# Designing a nanobody against aspartyl-tRNA amidotransferase subunit B

The target is subunit B of an aspartyl-tRNA amidotransferase from Bacteroidota, possibly just one domain of it. The site is a helical surface that mixes charged and nonpolar side chains.

Target sequence: MPLENKINEEIKAAMLAKKEAELRALRAIKSAILLAKTADGQQGDLTHEDETKLLQKLAKQRKDSIEIFTKQNREDLAKKEIEELDVIQRFFTHTFERRRIERRIEKNHRKPWSKLCSRNGKSNGRS

Starting nanobody: DVQLVESGGGLVQPGGSLRLSCAASESTFRIKFMAWYRQGPGEQRELVAVIFQNGKQLYADSVKGRFTISRDNAKNMVYLLMSNLRPEDTAVYYCNRLSAGPWGQGTQVTVSS

The predicted pose of the binder on its target:
Amino acid sequence: MPLENKINEEIKAAMLAKKEAELRALRAIKSAILLAKTADGQQGDLTHEDETKLLQKLAKQRKDSIEIFTKQNREDLAKKEIEELDVIQRFFTHTFERRRIERRIEKNHRKPWSKLCSRNGKSNGRS
Amino acid sequence: DVQLVESGGGLVQPGGSLRLSCAASESTFRIKFMAWYRQGPGEQRELVAVIFQNGKQLYADSVKGRFTISRDNAKNMVYLLMSNLRPEDTAVYYCNRLSAGPWGQGTQVTVSS
């Protein structure tokens, strides 16, 4: 399920619930998705890897702003950025969990810890 | 990689207090953000409190005035002192560096009603 579809549904819910911090974060994600799709040269859904990188970039931008506002003694602004960061990070869990489930389905008849998941090897493991 | 281990949870009556601990595998002095999150039964994980590298603190409105986050850089510890606990504070509590994960096992806090 593409991230964009989930974002569109969450935007609708946040508008109805009048959750301003959620709406700001969700619209930033949607804008980044649209920009990334335009930059690909061919129209299509983003890969899970692309979605993850996009979310990481948005989260980093919030963390950078938090650091700046805290140094300026603007904890009121830092709080707003933290609220947006929390929303963005919820979609890391969705993207991470979906990717993990799909990889397990593809490899699950041999489910032992393969080289990719050998005692949770270098690519994705907790070793 | 910084490893974070939560402890200090337990069963407490309403109005009681607990202090949660978060042990870090490296110096907390260099960590820009330390945070406590919680996840109640059937709920999404939510941010509870943040302490910044400069010692400033922010709290979720639901816990402001009741919870205090602190750090002890000499012991590489971050704490959450919870006072006047309510049944709705029942959750698994996690410490994190304002990141999406990975999450530890957390520490269970149960406030009996």
């Amino acid at each position: 399920m593409p991230l964009e579809n989930k974002i569109n549904e969450e935007i609708k819910a946040a508008m109805l619930a009048k959750k301003e911090a959620e709406l700001r974060a969700l619209r930033a994600i949607k804008s980044a998705i649209l920009l990334a799709k335009t930059a690909d040269g061919q129209q299509g859904d983003l890969t899970h890897e692309d979605e993850t990188k996009l979310l990481q970039k948005l989260a980093k931008q919030r963390k950078d702003s938090i650091e700046i506002f805290t140094k300026q003694n603007r904890e009121d602004l830092a709080k707003k950025e933290i609220e947006e960061l929390d929303v963005i990070q919820r979609f890391f869990t969705h993207t991470f969990e979906r990717r993990r489930i799909e990889r397990r389905i593809e490899k699950n008849h041999r489910k032992p810890w393969s080289k990719l998941c050998s005692r949770n090897g270098k690519s994705n493991g907790r070793s | 990689d910084v490893q974070l281990v939560e402890s200090g949870g337990g069963l407490v009556q309403p109005g009681g207090s607990l202090r949660l601990s978060c042990a870090a595998s490296e110096s907390t002095f260099r960590i820009k953000f330390m945070a406590w999150y919680r996840q109640g039964p059937g709920e999404q994980r939510e941010l509870v409190a943040v302490i910044f590298q400069n010692g400033k603190q922010l709290y979720a409105d639901s816990v402001k005035g009741r919870f205090t986050i602190s750090r002890d850089n000499a012991k590489n510890m971050v704490y959450l002192l919870m006072s006047n606990l309510r049944p709705e504070d029942t959750a698994v509590y996690y410490c994190n560096r304002l990141s999406a994960g990975p999450w530890g096992q957390g520490t269970q806090v149960t406030v009996s009603s």

Every structure and binding effect here is computed, not measured. Numbering runs sequentially along each chain, with no antibody scheme. Mutations are always in the nanobody, and each candidate is compared with the parent sequence, the best design so far.

## Candidate 1

Is K32->G + F33->I + N54->D + K56->R expected to outperform the parent sequence at binding?

Prediction: No, it underperforms. In the parent, CDR1 residue K32 forms a salt bridge with target E67, and its neighbour F33 rests on target I66 and E67. In CDR2, N54 grazes target T70, while K56 pairs with target E75 and hydrogen-bonds to target N73. The candidate has no reliable pose, so the loss cannot be traced to one mutation.

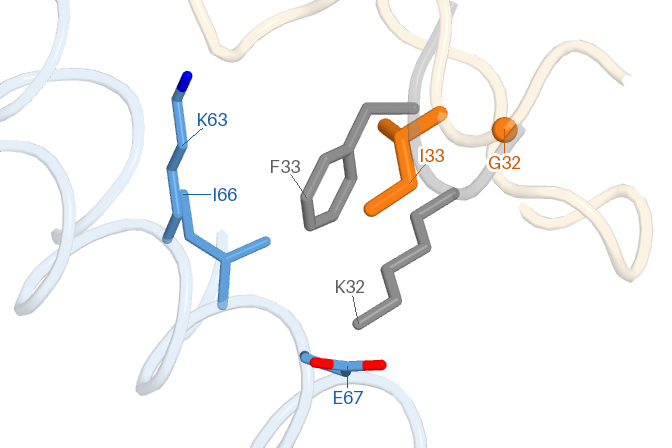
F33->I and K32->G overlaid on the parent's pose near target K63, I66 and E67, with old side chains gray, new ones orange and target residues blue. These views use one predicted model apiece and draw its polar contacts as dashes; the text goes by what most predictions agree on, which may be fewer bonds.

## Candidate 2

Does the model suggest that F33->M + N54->P + L98->I favours or disfavours binding?

Prediction: It disfavours binding. The parent's L98, in CDR3, lies against target L85, and its backbone hydrogen-bonds to target K63 and Q89. Isoleucine reshapes that side chain, methionine removes the F33 ring, and proline constrains CDR2. Any of these could explain why no convincing complex emerges.

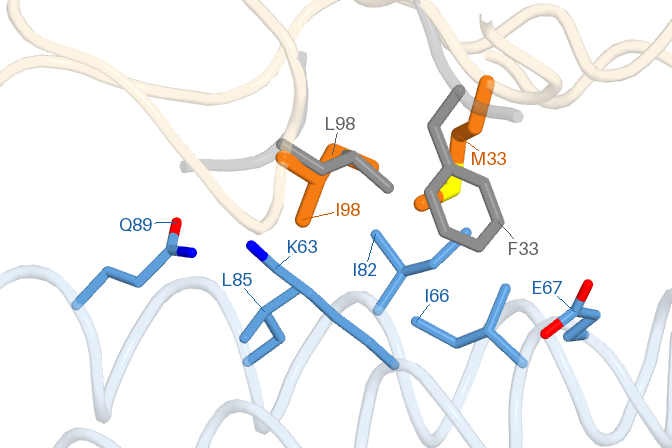
L98->I and F33->M overlaid on the parent's pose near target K63, I66, L85 and Q89.

## Candidate 3

Say we put L98->V into the binder. Predicted gain, loss, or no real change?

Prediction: Loss. This mutation alone leaves the pose uncertain. Valine is shorter than leucine and branches next to the backbone, so it may reach target L85 poorly or disturb the nearby backbone hydrogen bonds.

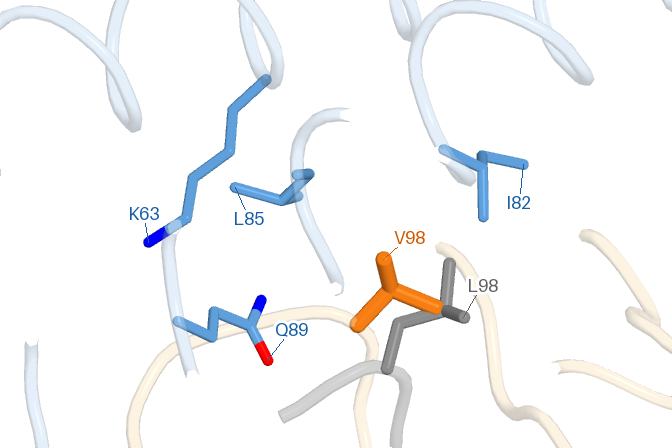
L98->V with target K63, I82, L85 and Q89.

## Candidate 4

Does Y59->N raise, lower, or preserve modelled binding?

Prediction: Preserves it. Y59, in CDR2, only brushes target K79, and asparagine makes no lasting contact, so the position probably contributes little. The parent keeps its tyrosine.

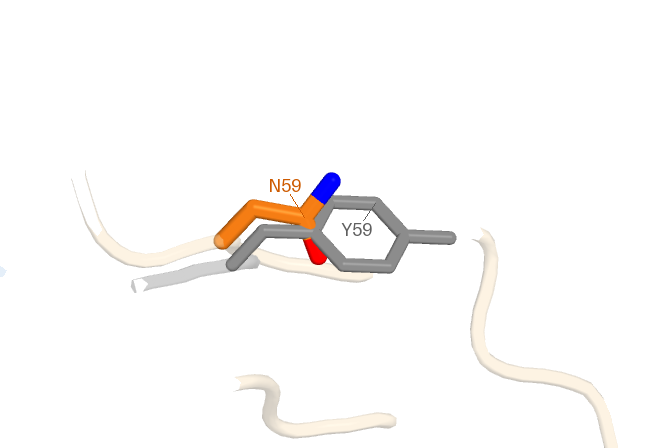
Y59->N, with no target residue close enough to draw.

## Candidate 5

Should K56->Y + L58->F + L98->M + A100->G outperform the parent sequence in the model?

Prediction: Yes, it outperforms, and becomes the parent. In CDR2, Y56 gives up lysine's salt bridge and hydrogen bond to lie against target T70 and E75. Position 58 moves from target E75, A78 and K79 to K79 and I82. In CDR3, M98 covers target L85 and D86, while G100 trades alanine's packing on target Q89 and F92 for a backbone hydrogen bond to Q89.

As the pose shifts, binder Y37 and N54 gain hydrogen bonds to target D86 and T70 respectively. Binder P102 meets target F96, and binder F33 leaves target E67. Aromatic rings plausibly suit the exposed carbon atoms of this helical face, but the four mutations share the credit.

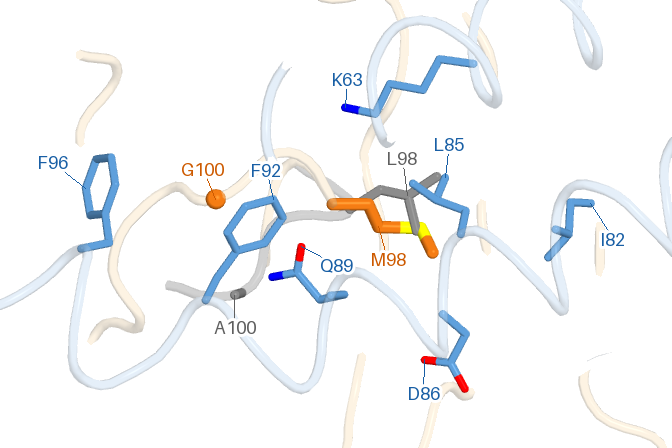
L98->M and A100->G near target L85, D86, Q89 and F92, with the old binder overlaid on the new pose.

## Candidate 6

Is F58->L + N96->K + M98->I predicted to favour or disfavour binding?

Prediction: It strongly disfavours binding. No dependable pose remains. The candidate removes the ring on target K79 and I82, replaces the CDR3 asparagine that hydrogen-bonds to target Q89, and again branches position 98 near the backbone. That last change echoes L98->V, though it is not isolated here.

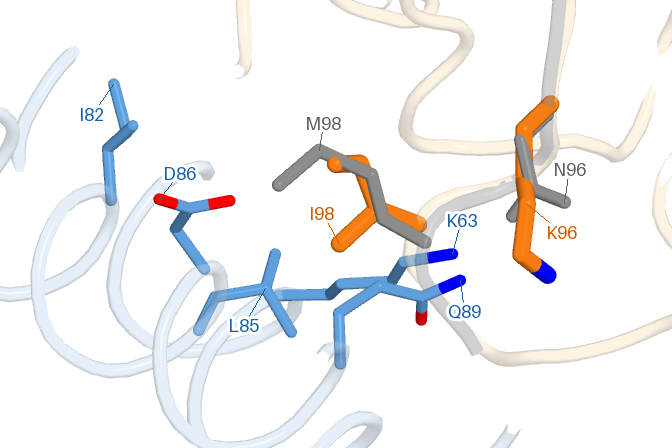
M98->I and N96->K overlaid on the parent's pose near target L85, D86 and Q89.

## Candidate 7

Suppose the binder carries F58->L + G100->Y + G101->R. Gain, loss, or no real change in computed binding?

Prediction: A large loss. Binder G100 reaches target Q89 through its backbone, while G101 has no stable contact. Bulky replacements may crowd CDR3 or restrict its shape, but the F58 ring is also gone, and the model cannot place the candidate with confidence.

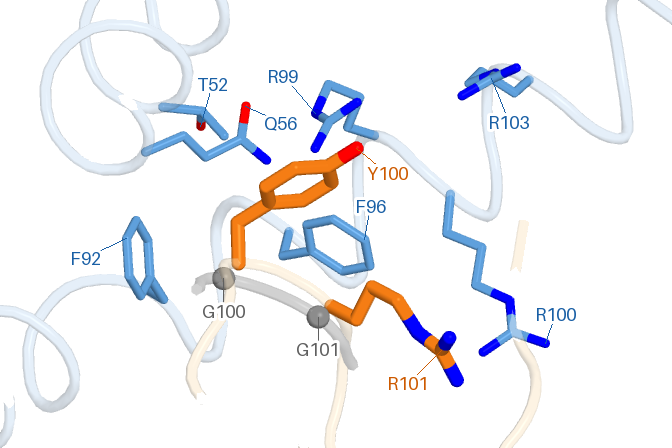
G100->Y and G101->R overlaid on the parent's pose near target F92, F96, R99 and R103.

## Candidate 8

Would N54->S + Y56->K + G101->Y + P102->Y raise, lower, or preserve predicted binding?

Prediction: Lowers it sharply. S54 hydrogen-bonds to target E75 instead of T70, and K56 restores the salt bridge to E75. Both new tyrosines lie on target F96, with Y101 also reaching F92. However, the pose shifts: binder Y37, F52 and F58 lose target D86, I66 and I82 respectively, and binder K32 approaches the like-charged target K71. The new contacts apparently fail to compensate.

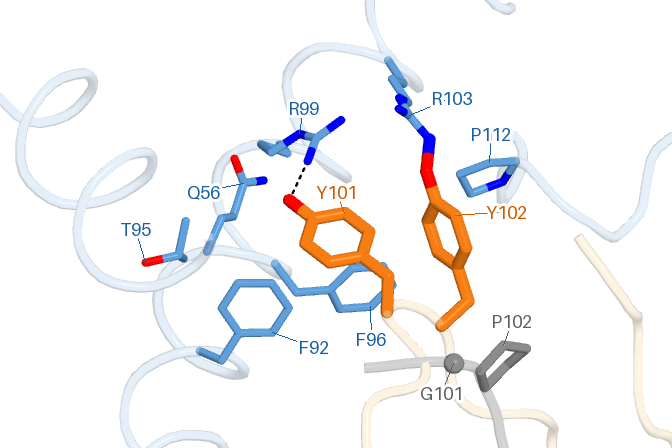
G101->Y and P102->Y with target F92, T95 and F96.

## Candidate 9

Is the F52->L variant expected to bind better than the parent sequence?

Prediction: Yes, it outperforms, and L52 is carried forward. This CDR2 side chain stays on target I66 but exchanges I82 for T70. Binder D61 regains a salt bridge with target K79, while binder W103 comes off target Q89. A smaller aliphatic group seems to fit better between I66 and T70, which lie a helical turn apart.

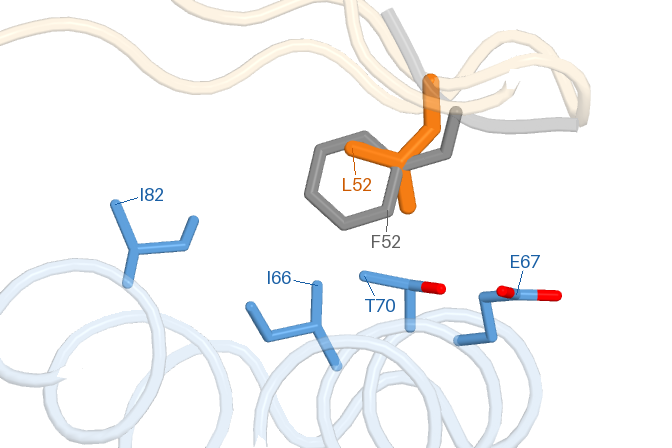
F52->L with target I66, E67, T70 and I82.

## Candidate 10

In the model, does S99->D favour or disfavour binding?

Prediction: It strongly disfavours binding. S99, in CDR3, skims target K63, Q89 and F92, whereas aspartate only grazes target K79. The pose moves, separating binder L52 from target T70 and breaking the bridge from binder D61 to target K79. In this parent the added charge seems to unsettle the docking, though serine's faint contacts do not explain why.

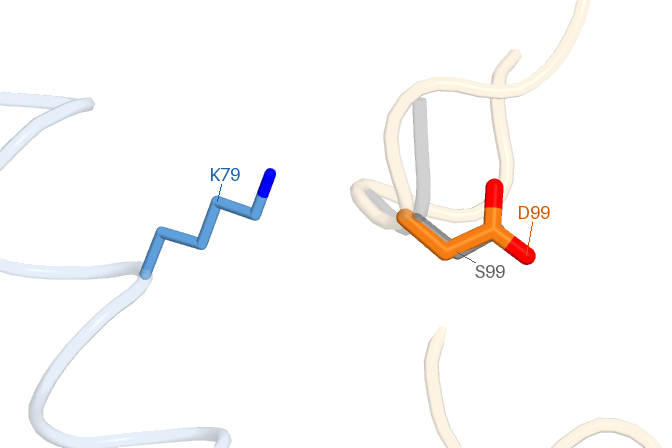
S99->D near target K79, with the old binder overlaid on the new pose.

## Candidate 11

Say we introduce M98->R. Is the forecast a gain, a loss, or no real change?

Prediction: A large loss. M98 lies on target L85, with its backbone bonded to target K63. With arginine the nanobody docks differently, and R98 merely brushes target N73 and E75. A positive charge is probably unwelcome between a leucine and a lysine.

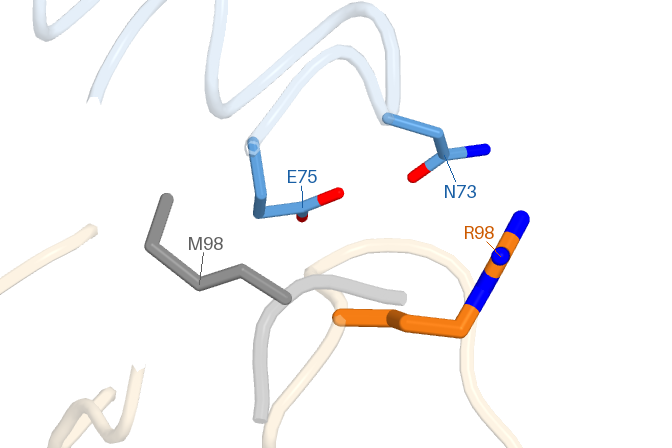
M98->R near target N73 and E75, with the old binder overlaid on the new pose.

## Candidate 12

Does L52->A + N54->M + Y56->E + S99->T raise, lower, or preserve computed binding?

Prediction: Lowers it greatly. No trustworthy pose is found. Alanine offers little to target I66, methionine cannot reproduce asparagine's hydrogen bond to target T70, and glutamate would put negative charge beside target E75. These are plausible causes, and none is tested alone.

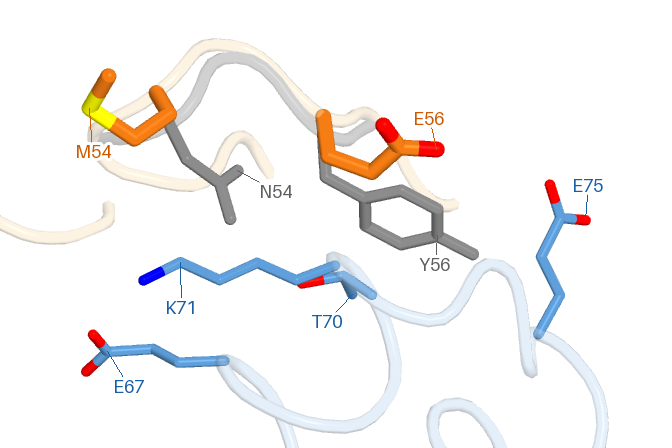
Y56->E and N54->M overlaid on the parent's pose near target T70, K71 and E75.

## Candidate 13

Is L52->Y + N54->Q + F58->E + G101->P predicted to outperform the parent sequence?

Prediction: No, it underperforms badly. Tyrosine returns a ring to position 52, and glutamine lengthens the partner of target T70. E58 could in principle pair with target K79, but sacrifices the ring on target I82, while proline stiffens CDR3. With the pose unresolved, their separate effects are unknown.

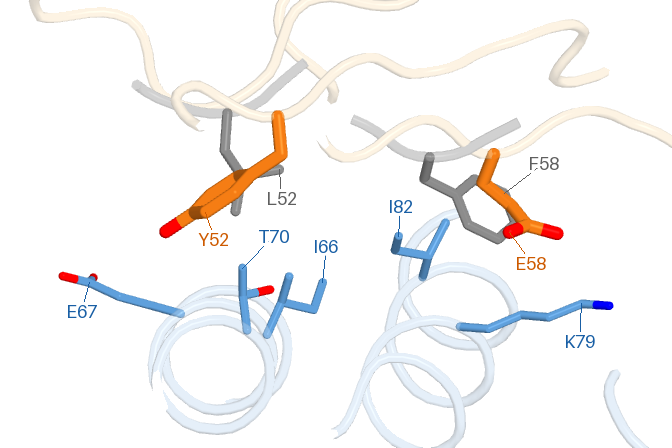
L52->Y and F58->E with target I66, T70, K79 and I82.

## Candidate 14

Is K32->P + L52->I + S99->D expected to favour or disfavour binding?

Prediction: It favours binding, and all three mutations enter the parent sequence. K32 only grazes target E67 by now, and proline makes no persistent contact. I52 keeps leucine's partners, target I66 and T70. In a shifted pose, D99 lightly touches target Q56, K63, Q89 and F92. Since S99->D alone is strongly unfavourable, its effect appears to depend on the accompanying mutations. The contacts do not explain the gain.

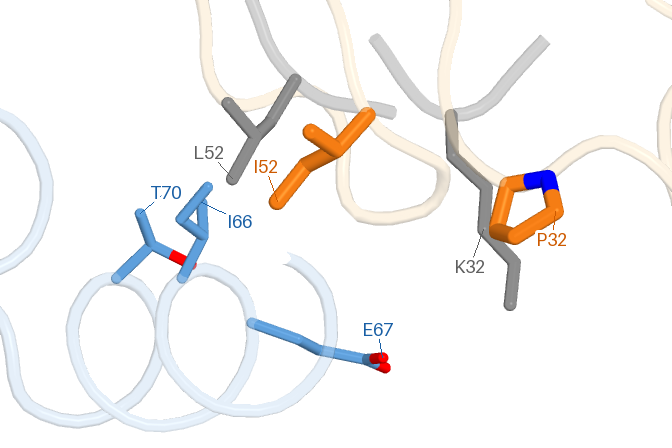
L52->I and K32->P with target I66, E67 and T70.

## Candidate 15

Suppose we make N54->L + R97->W + G101->W + P102->I. Modelled gain, loss, or no real change?

Prediction: A large loss. L54 replaces the hydrogen bond to target T70 with packing on T70 and K71. In CDR3, W97 loses arginine's backbone bond to target K63, and W101 settles on target F96 as position 102 leaves it. The shifted pose lets binder Y37 bond to target Q89, but pulls binder F33 off target L85 and binder I52 off T70. Extra nonpolar bulk seems a poor exchange for those contacts.

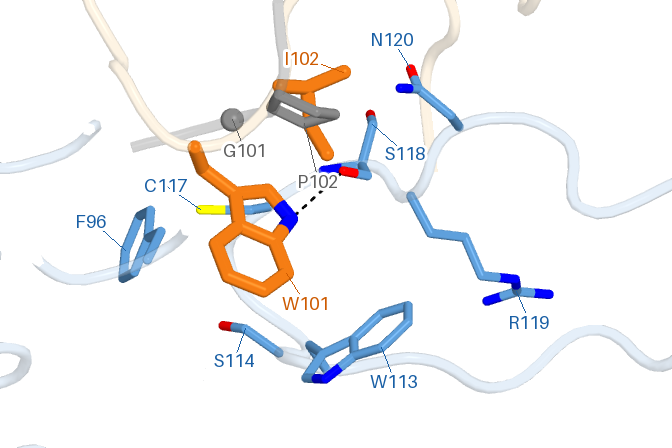
G101->W and P102->I near target F96 and W113, with the old binder overlaid on the new pose.

## Candidate 16

Will Y56->G + N96->D + R97->K raise, lower, or preserve binding in the model?

Prediction: Lowers it sharply. Glycine removes the ring from target T70 and E75. Binder D96 keeps the hydrogen bond to target Q89, but K97 loses the backbone bond to target K63. As the pose moves, binder N54 releases T70 and binder F58 leaves target K79, suggesting that the CDR2 contacts depend on one another.

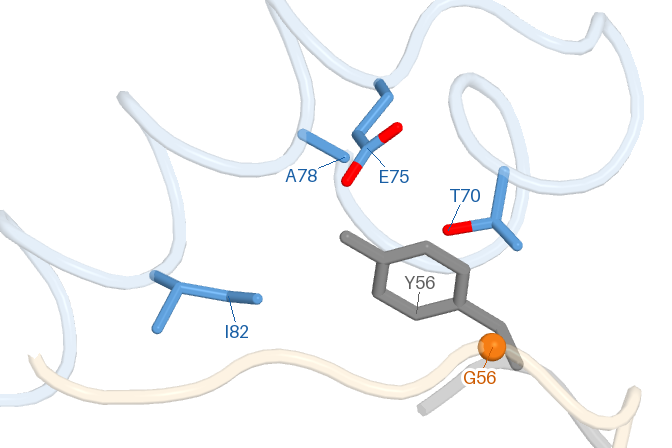
Y56->G with target T70, E75, A78 and I82.

## Candidate 17

Should F33->H + Y56->W + G101->W + P102->S outperform the parent sequence in predicted binding?

Prediction: No, it underperforms by a wide margin. Binder F33 now rests on target K63, I66 and L85, a largely nonpolar patch that may suit histidine poorly. Tryptophans enlarge positions 56 and 101, and serine replaces the proline on target F96. No settled pose emerges to separate these effects.

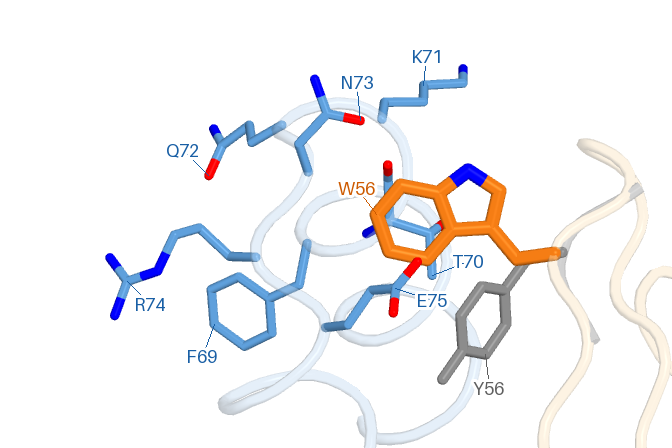
Y56->W overlaid on the parent's pose near target T70, N73 and E75.

## Candidate 18

Does F33->H + Y56->N + N96->D + G100->N favour or disfavour computed binding?

Prediction: It strongly disfavours binding. The nanobody docks in a different way. H33 and N56 only skim target E81 and R74 respectively. Binder D96 leaves target Q89 for a salt bridge with K57 and a hydrogen bond to Q61, and N100 lies on target L35. Making both aromatic positions more polar may weaken the hold on the original site.

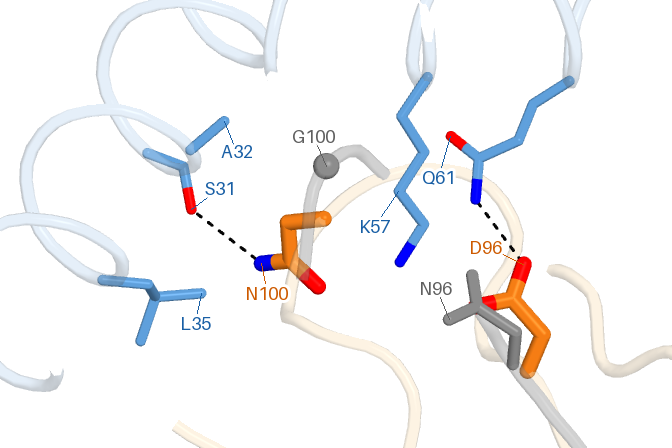
G100->N and N96->D near target L35, K57 and Q61, with the old binder overlaid on the new pose.

## Candidate 19

Say we introduce F33->I + Y56->K + M98->L + G100->R. Predicted gain, loss, or no real change?

Prediction: A large loss. The pose is again uncertain. K56 and L98 are both tolerated in the starting design, but here they coincide with losing the F33 ring and placing arginine where glycine skims target Q89, F92 and F96. No single mutation can be blamed.

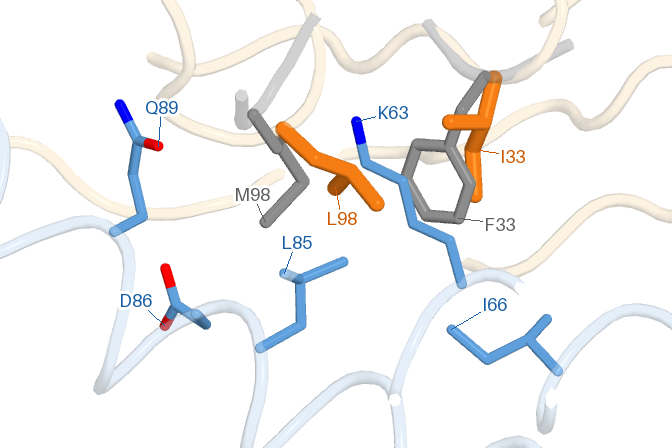
M98->L and F33->I overlaid on the parent's pose near target K63, I66, L85 and D86.

## What this target wants

The best design is candidate 14, which carries K32->P + F52->I + K56->Y + L58->F + L98->M + S99->D + A100->G. It is predicted to bind far better than the start, with a confidently modelled interface.

Best sequence: DVQLVESGGGLVQPGGSLRLSCAASESTFRIPFMAWYRQGPGEQRELVAVIIQNGYQFYADSVKGRFTISRDNAKNMVYLLMSNLRPEDTAVYYCNRMDGGPWGQGTQVTVSS

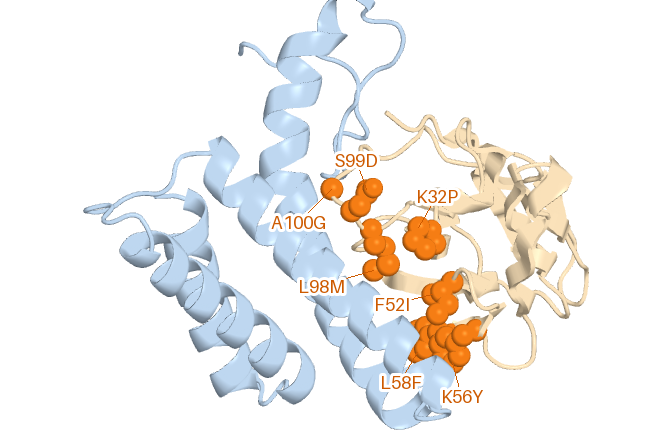
The final complex, with the target pale blue, the binder pale orange and side chains that differ from the start as orange spheres.

The predictions favour close packing along the target's helices. Binder position 52 prefers a medium-sized aliphatic side chain against target I66 and T70. Position 98 suits a flexible nonpolar one, such as methionine, on target L85 and D86. The best design also has aromatic rings at three positions, although none is tested alone: F33 on target K63, I66 and L85, Y56 on target T70 and E75, and F58 on target K79 and I82.

Hydrogen bonds surround this packing. Binder Y37, N54 and N96 bond to target D86, T70 and Q89 respectively, and the backbone of binder R97 and M98 bonds to target K63. Binder L47, P102 and W103 complete the interface on target D86, F96 and Q89 respectively.

The predictions argue against valine or arginine at binder position 98, and against aspartate at 99 without its accompanying mutations. Less directly, they discourage removing the aromatic rings, replacing N54, or adding bulk at binder positions 100 to 102, since every combination that tries one of these is predicted to bind worse.